The target is methionine--tRNA ligase.

Target sequence: MKYAPIKPEITFDDFAKVDIRVGKIVEVSEVAKSDKLMKLTVDFGDHTRSILAGIKQERDDPKEIEGKQALFVVNLPERKMAGEVSQGMLFDIGYEDKLQPCLACPENEMPNGARAG

Starting binder sequence: GIELTDENLRAIDDDEDIAKAFVRAGVPVIDPETGRFDPDATRAELRRRGISPALVARLIAALLFLFASGYPLDPEEVLNQ

Modelled complex:
Amino acid sequence: MKYAPIKPEITFDDFAKVDIRVGKIVEVSEVAKSDKLMKLTVDFGDHTRSILAGIKQERDDPKEIEGKQALFVVNLPERKMAGEVSQGMLFDIGYEDKLQPCLACPENEMPNGARAG
Amino acid sequence: GIELTDENLRAIDDDEDIAKAFVRAGVPVIDPETGRFDPDATRAELRRRGISPALVARLIAALLFLFASGYPLDPEEVLNQ
């Protein structure tokens, strides 16, 4: 197994700018113009977001993650991809290292919207 | 290959389309040895082609977001459409 190199050193100020939250994946739906992206509807407690993730081909049934909590970056600018708008970024494990990906999940169920870090 | 200009690149408003345009124009995006996004190679080629530094930075940021979202770009697939 050869992992990605460790990224260059950052300041604590850089890290402190990143807002990571627990979200519950309440729906996983198709993106019509993509065979690679799925749209996640994610509940953060006081609001919901649409977040695109490249999980379509990783699982036999991507909808199996409905109901699970995971970690998301929530303070990135919105981006358009595959004709849809993404309002955050799934904080997953394994994709960059070409592993079978999995969600980064809280150890126990937490309130939706709880901040990590 | 396909000519990339500041004007043509500013017109693209979808991150997937940016990635595909780079592949089709022969701009390196994915390092074939690691399978990962190589932003230094992408930046260097865009600058060699005369794309303005501010636009290069914006395009690199767009691709960083796309790939952090887990988008699996396959350059061979793009070229074979």

Every structure and every effect on binding described here is a computational prediction, not a measurement.

## Variant 1: D15N and P72V

With D15N and P72V, the binder is predicted to bind about as strongly as the starting design. At the start of helix 2, N15 gives up the aspartate's salt bridge to target R79 but keeps its backbone hydrogen bond to target K80. In a binder loop, V72 replaces proline's packing against target K36 with a backbone hydrogen bond. Losses and gains may offset each other, and neither mutation is kept.

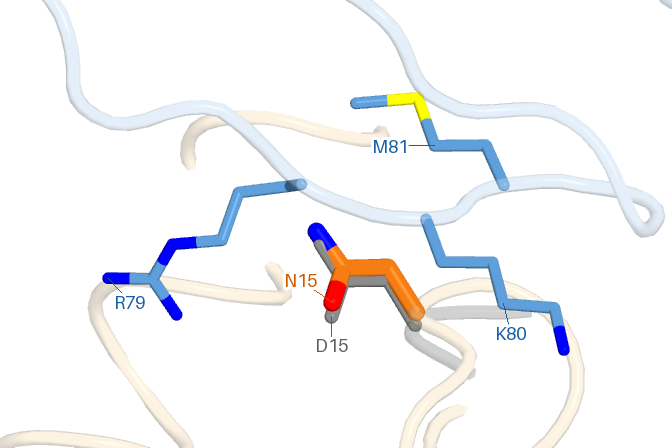
D15N beside target R79, K80 and M81, with the old side chain in gray, the new one in orange and target residues in blue. Only one of the repeated predictions is pictured each time, with dashes for its possible hydrogen bonds; a bond that most other predictions lack is treated as absent in the text.

## Variant 2: D15K and E16N

Relative to the starting design, D15K with E16N seems to strongly disfavor complex formation. The binder can no longer be placed reliably, so its new contacts are unknown. Lysine puts a positive charge where D15 paired with target R79, which may repel it, but replacing E16, which rested against target A82, could also matter. Both are dropped.

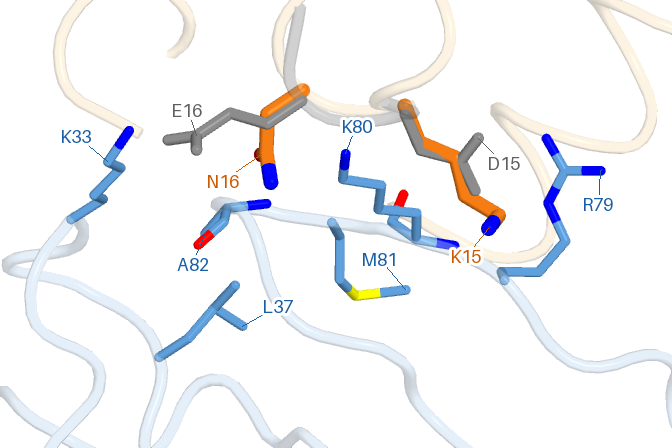
D15K and E16N laid onto the earlier design's pose, near target R79, K80, M81 and A82.

## Variant 3: D14S and P72V

Together, D14S and P72V sharply reduce predicted binding and leave no dependable pose. The binder's loop residue D14 lay against target K80 and M81 and hydrogen-bonded to the backbone of A82 and G83. A shorter, uncharged serine may not manage this. Since P72V was tolerated in variant 1, D14S is the likelier cause, though it is not tested alone. Neither is kept.

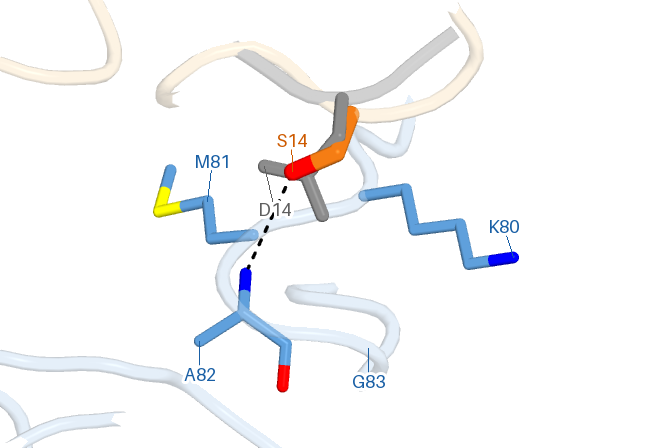
D14S with target K80, M81, A82 and G83.

## Variant 4: A61E

When A61E is applied, binding should strengthen. On helix 4, A61 had no consistent contact with the target, while the longer glutamate just reaches target R79. Binder F65 also gains packing against target M89. An acid near an arginine is plausibly helpful even without a salt bridge. This becomes the best design so far.

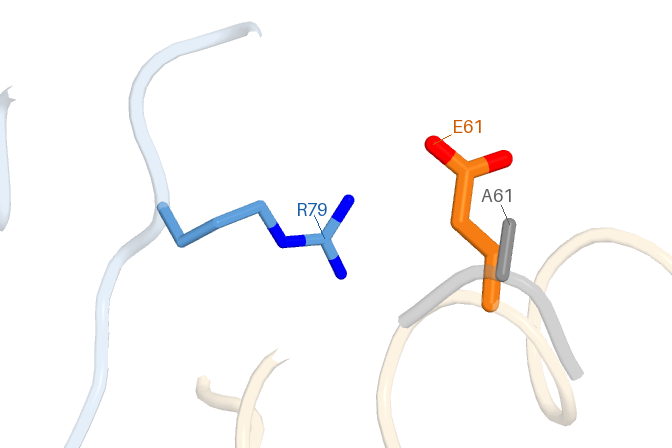
A61E and target R79.

## Variant 5: A62V

The model says A62V weakens the interface. Both alanine and valine at this helix 4 position only graze target R79, but other contacts shift. Binder F65 trades target P77 for M81, binder S69 loses its packing with M81, and binder E16 leaves target A82. The extra bulk may unsettle the helix's fit, so A62 stays.

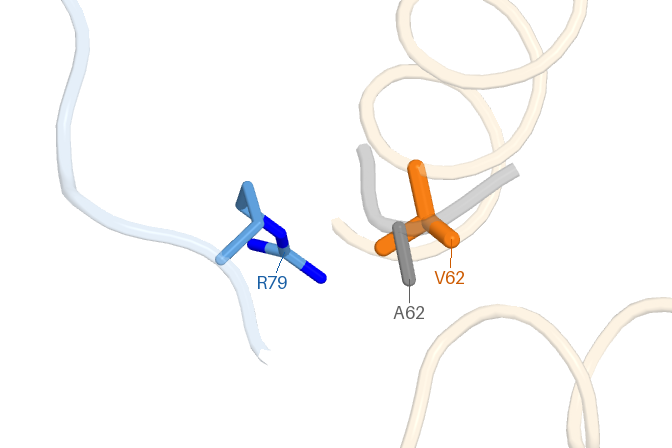
A62V and target R79.

## Variant 6: D13Y and N80Y

The pair D13Y and N80Y is predicted to be highly unfavorable for binding, with no reliable placement on the target. The binder's loop residue D13 made a salt bridge to target K80, which tyrosine cannot form. Binder N80, on helix 5, only brushed target D35 and K36, where a large ring might not fit. Either change could be responsible, and both are discarded.

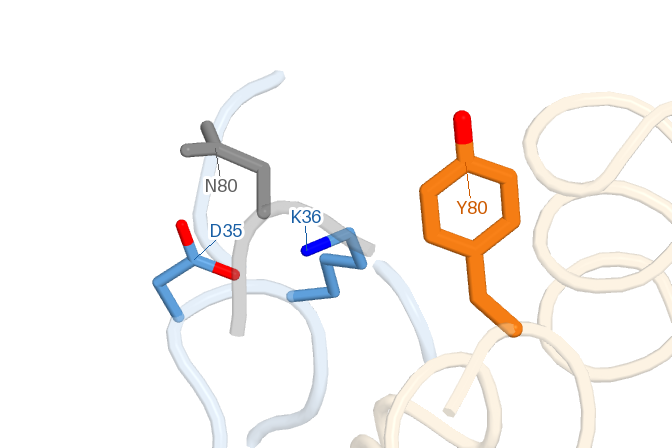
N80Y laid onto the earlier design's pose, near target D35 and K36.

## Variant 7: E16L and I30T

With E16L and I30T, the modelled interaction gains strength over the best design so far. L16, on helix 2, lies against target A82 as the glutamate did, and leucine may suit that small nonpolar side chain better. Loop position 30 makes no lasting target contact before or after. Elsewhere, salt bridges form from binder E61 to target R79 and from binder E77 to target K36. The mutations' separate effects are unknown, and both are carried forward.

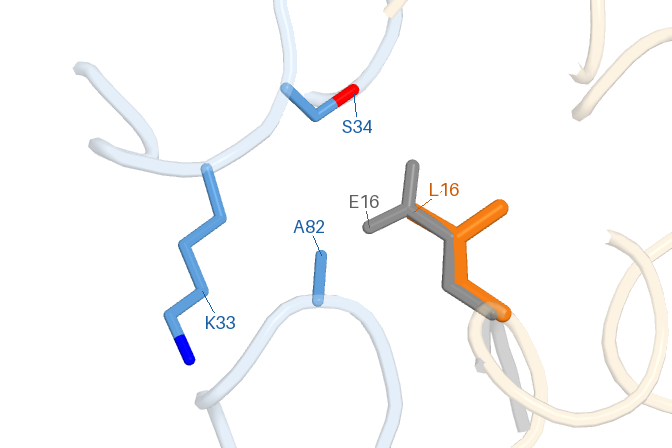
E16L with target K33, S34 and A82.

## Variant 8: L66E and E77A

Relative to the best design so far, L66E with E77A appears to disfavor complex formation heavily. On helix 4, E66 still meets target M81, but it sets a charge against a greasy side chain that leucine matched well. On helix 5, A77 is left with a faint touch on target K36, losing the glutamate's salt bridge, packing and backbone hydrogen bond. Both changes are plausible liabilities, and neither is kept.

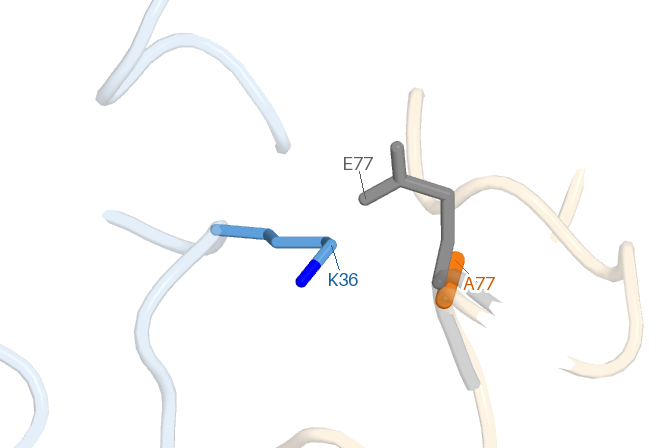
E77A and target K36.

## Variant 9: D15A

In this binder, D15A greatly reduces predicted binding, and no trustworthy pose remains. D15 supplied a salt bridge to target R79 and a backbone hydrogen bond to target K80. Charge is probably not the whole explanation, since asparagine was tolerated in variant 1. A short polar side chain may help shape the start of helix 2 so that its backbone can meet the target. D15 stays.

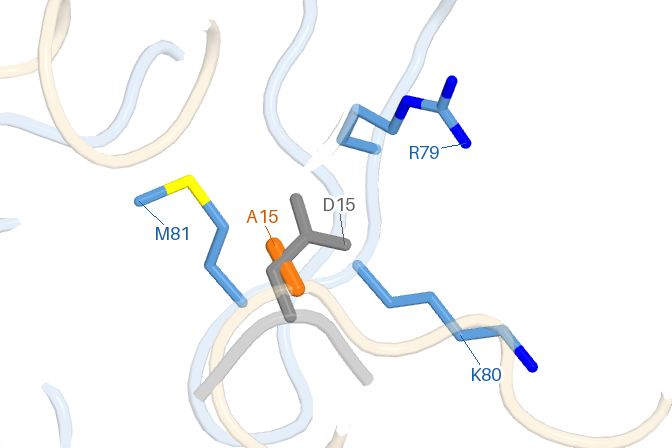
D15A with target R79, K80 and M81.

## Variant 10: T34I

When T34I is applied, binding should persist essentially unchanged. T34, in a binder loop, only skimmed target K98, whereas I34 makes a backbone hydrogen bond to it, which owes nothing directly to the new side chain. Binder Q81 gains hydrogen bonds to target S34 and D35, while both it and binder E77 lose backbone hydrogen bonds to target K36. The exchanges seem to cancel, and T34I is not adopted.

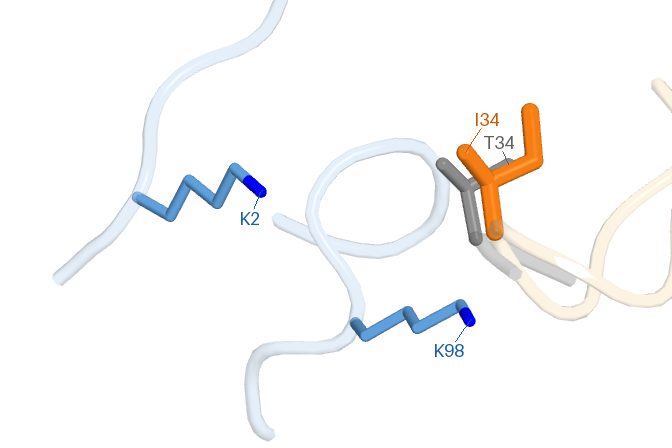
T34I with target K2 and K98.

## Variant 11: G70T and E77K

The model says G70T with E77K severely weakens the interface. Loop residue G70 lightly touched target G54 and Y95. T70 instead presses against target L37, which binder Y71 loses, and binder F67 leaves target Y95 and E96. Meanwhile, K77 gives up the salt bridge to target K36 and brings a like charge near it. Crowding, repulsion or both could explain the result, and the pair is dropped.

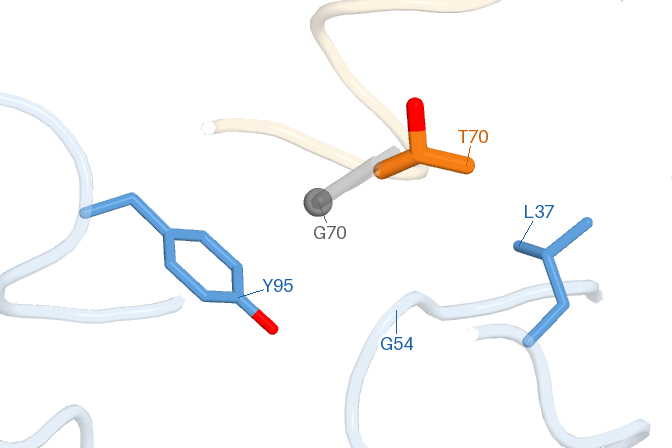
G70T with target L37, G54 and Y95.

## Variant 12: R36E

R36E is predicted to be neutral for binding. The binder's loop residue R36 lay against target A4 and formed salt bridges with target E96 and D97. E36 pairs with target K98 instead. This target loop offers both charges, which may be why a reversal is tolerated. The best design so far keeps R36.

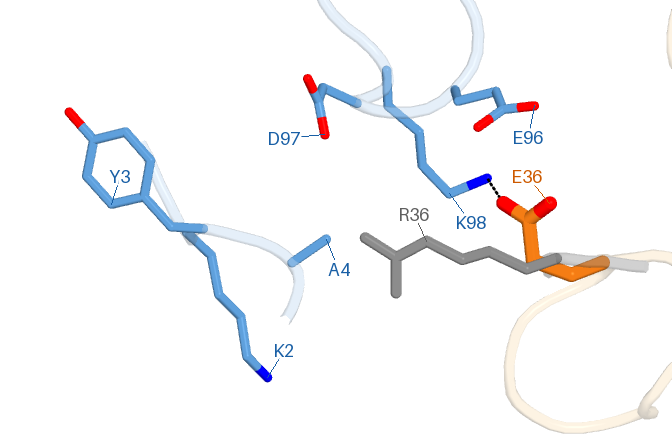
R36E with target A4, E96, D97 and K98.

## Variant 13: D15L and F65D

With D15L and F65D, the modelled interaction is far weaker than in the best design so far, and the pose becomes uncertain. Leucine cannot reproduce D15's salt bridge to target R79 or its polar character. On helix 4, aspartate replaces a ring that nestled among target L76, P77, R79 and M89 with a small charged group. Either loss might be enough, and neither mutation is kept.

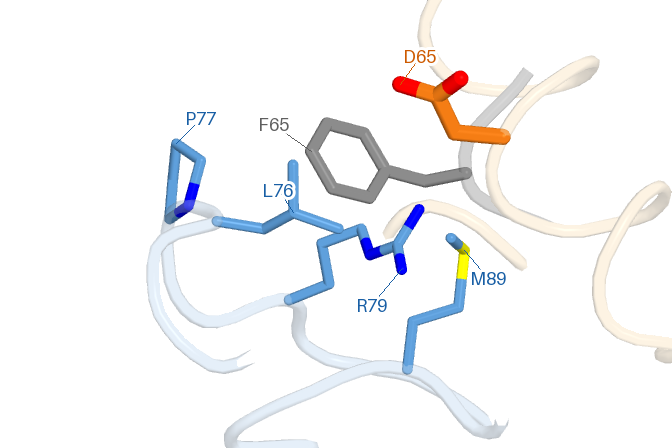
F65D with target L76, P77, R79 and M89.

## Variant 14: R36K and F65Y

R36K with F65Y seems to leave complex formation unaffected. The binder's new lysine hydrogen-bonds to the backbone of target E96 in place of arginine's salt bridges. Y65 retains packing with target L76, R79 and M89, though not P77, and binder E61 loses its salt bridge to R79. A ring of similar size appears acceptable at position 65, but the best design so far is unchanged.

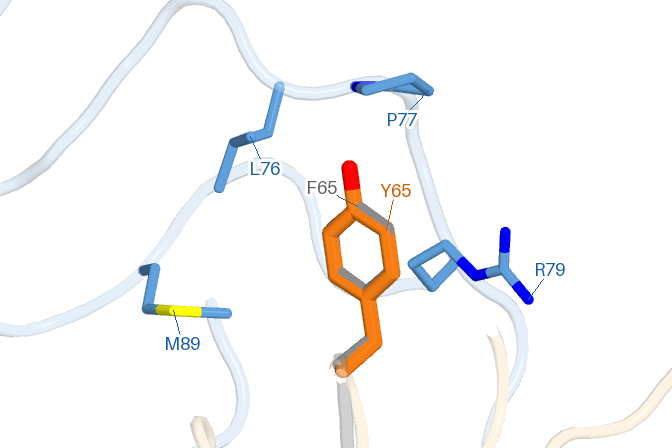
F65Y with target L76, P77, R79 and M89.

## Variant 15: R58E and P72T

In this binder, R58E and P72T together boost predicted binding. Position 58, on helix 4, has no persistent target contact either way, and loop residue T72 only brushes target K36 and Y95, where proline packed against K36. Binder E61 loses its salt bridge to target R79, and binder E77 comes near the like-charged target D35.

The contacts do not explain the gain. A more negative binder may suit the site's lysines and arginine, or threonine may relax the loop. Both mutations enter the best design so far.

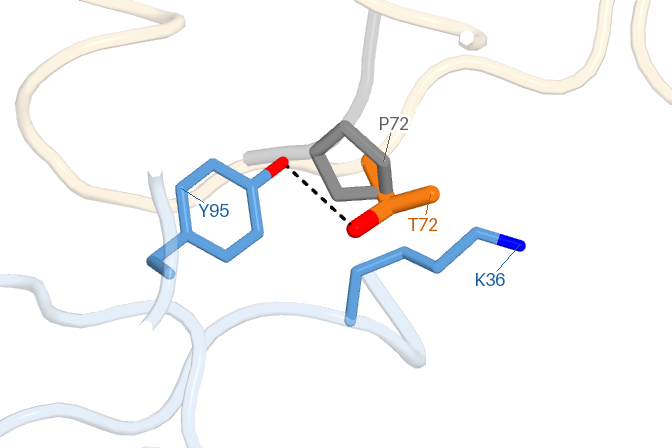
P72T with target K36 and Y95.

## Variant 16: Y71L

When Y71L is applied, binding should weaken. Leucine in this binder loop still lies against target K36 and L37, while binder F65 shifts from target P77 to M81. With the local partners unchanged, the cause is unclear, though tyrosine's broad ring may cover them better. Y71 is retained.

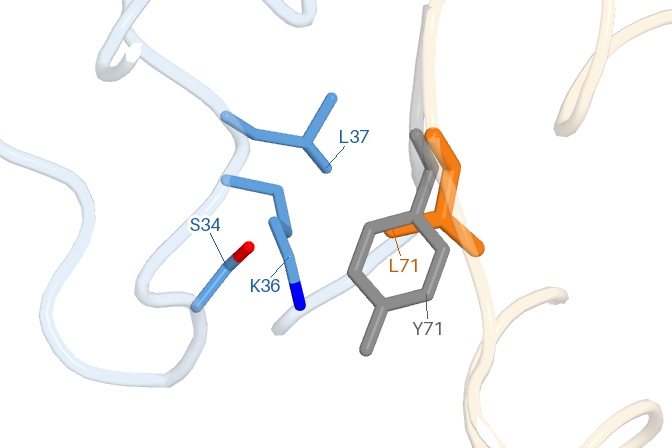
Y71L with target S34, K36 and L37.

## Variant 17: R36N

The model says R36N leaves the strength of the interface about the same. Binder R36 now has a salt bridge to target E96 and a hydrogen bond to its backbone, while N36 makes only glancing contact with target E96 and K98. As in variants 12 and 14, arginine's contacts here seem dispensable. With no gain, the mutation is not adopted.

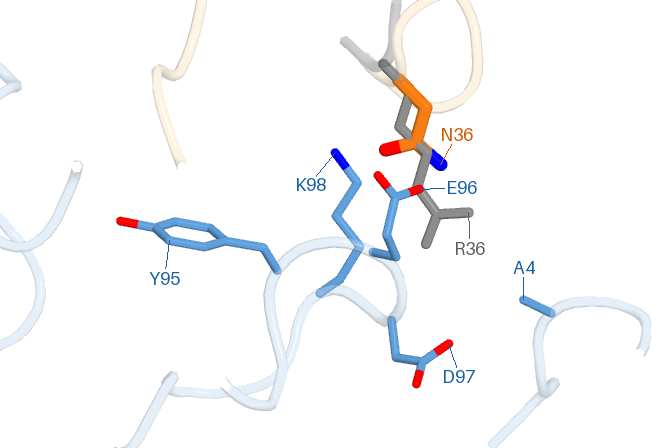
R36N with target E96, D97 and K98.

## Variant 18: A62Y and S69L

A62Y with S69L is predicted to be unfavorable for binding, although both helix 4 residues gain contacts. Y62 leans on target R79, which alanine hardly reached. L69 keeps serine's backbone hydrogen bond to target G54 and its packing with M81, and adds L52 and M89. However, binder F65 loses target P77 and binder A68 loses target M89. The larger side chains may displace their neighbors, and both are dropped.

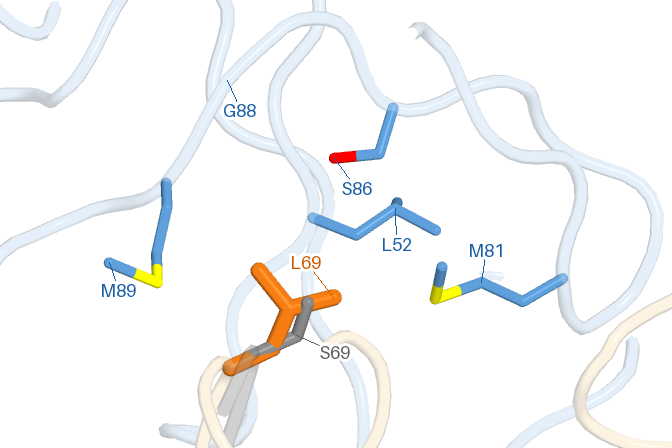
S69L with target L52, M81 and M89.

## Variant 19: F65W

With F65W, the modelled interaction loses strength against the best design so far. Tryptophan meets the same target residues as phenylalanine, namely L76, P77, R79 and M89, so the contacts alone give no reason. Its larger double ring may fit less comfortably in a space that accepts phenylalanine or tyrosine. F65 stays.

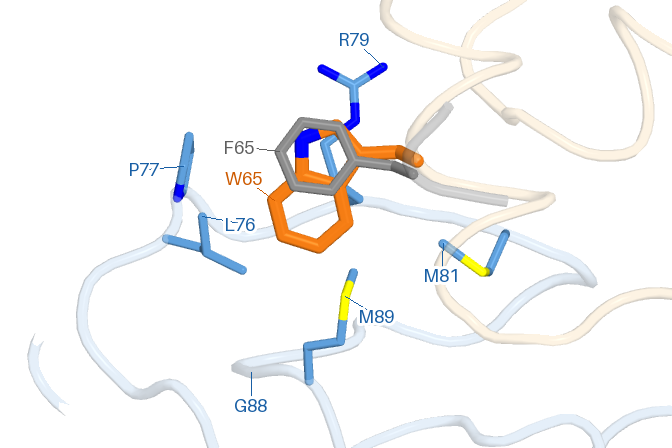
F65W with target L76, P77, R79 and M89.

## The final design

The overall best is variant 15, which carries E16L, I30T, R58E, A61E and P72T. It is predicted to bind far better than the starting design, and its interface is modelled with confidence.

Final binder sequence: GIELTDENLRAIDDDLDIAKAFVRAGVPVTDPETGRFDPDATRAELRRRGISPALVAELIEALLFLFASGYTLDPEEVLNQ

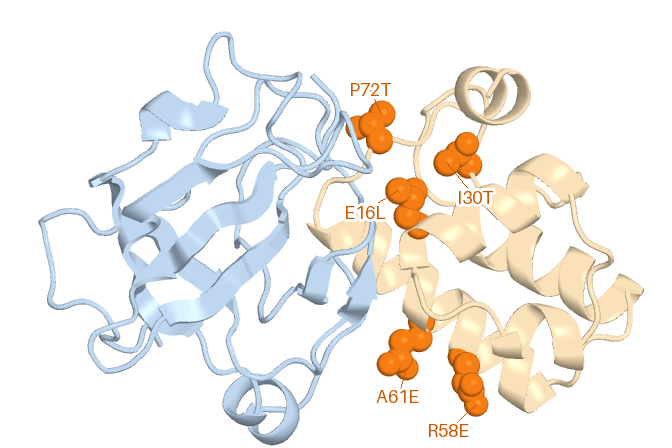
The whole final complex, with the target in pale blue, the binder in pale orange and side chains that differ from the start as orange spheres.

## What this target wants

The predictions favor an acidic stretch, binder D13 to D15, against target R79 to G83. Position 15 has the clearest need for a short polar side chain: alanine alone greatly lowers predicted binding, while asparagine is tolerated in a paired change. Binder E77 opposite target K36 also looks worth keeping, although it, D13 and D14 were only changed alongside other residues.

They also favor closely fitted nonpolar packing. Binder F65 sits among target L76, P77, R79 and M89, binder L66 meets M81, and binder L16 rests on A82. An aromatic ring at 65 fares well, provided it is not as large as tryptophan, and tyrosine at 71 is preferred to leucine against target K36 and L37. Small residues at 62, 69 and 70 appear safest, with S69 hydrogen-bonding through its backbone to target G54.

Glutamate at 61, near target R79, improves predicted binding on its own, while positions 34 and 36 tolerate the changes tried. The things to avoid are positive charge facing the target's lysines and arginine, acids in place of the nonpolar contacts, and extra bulk that gains contacts at its neighbors' expense.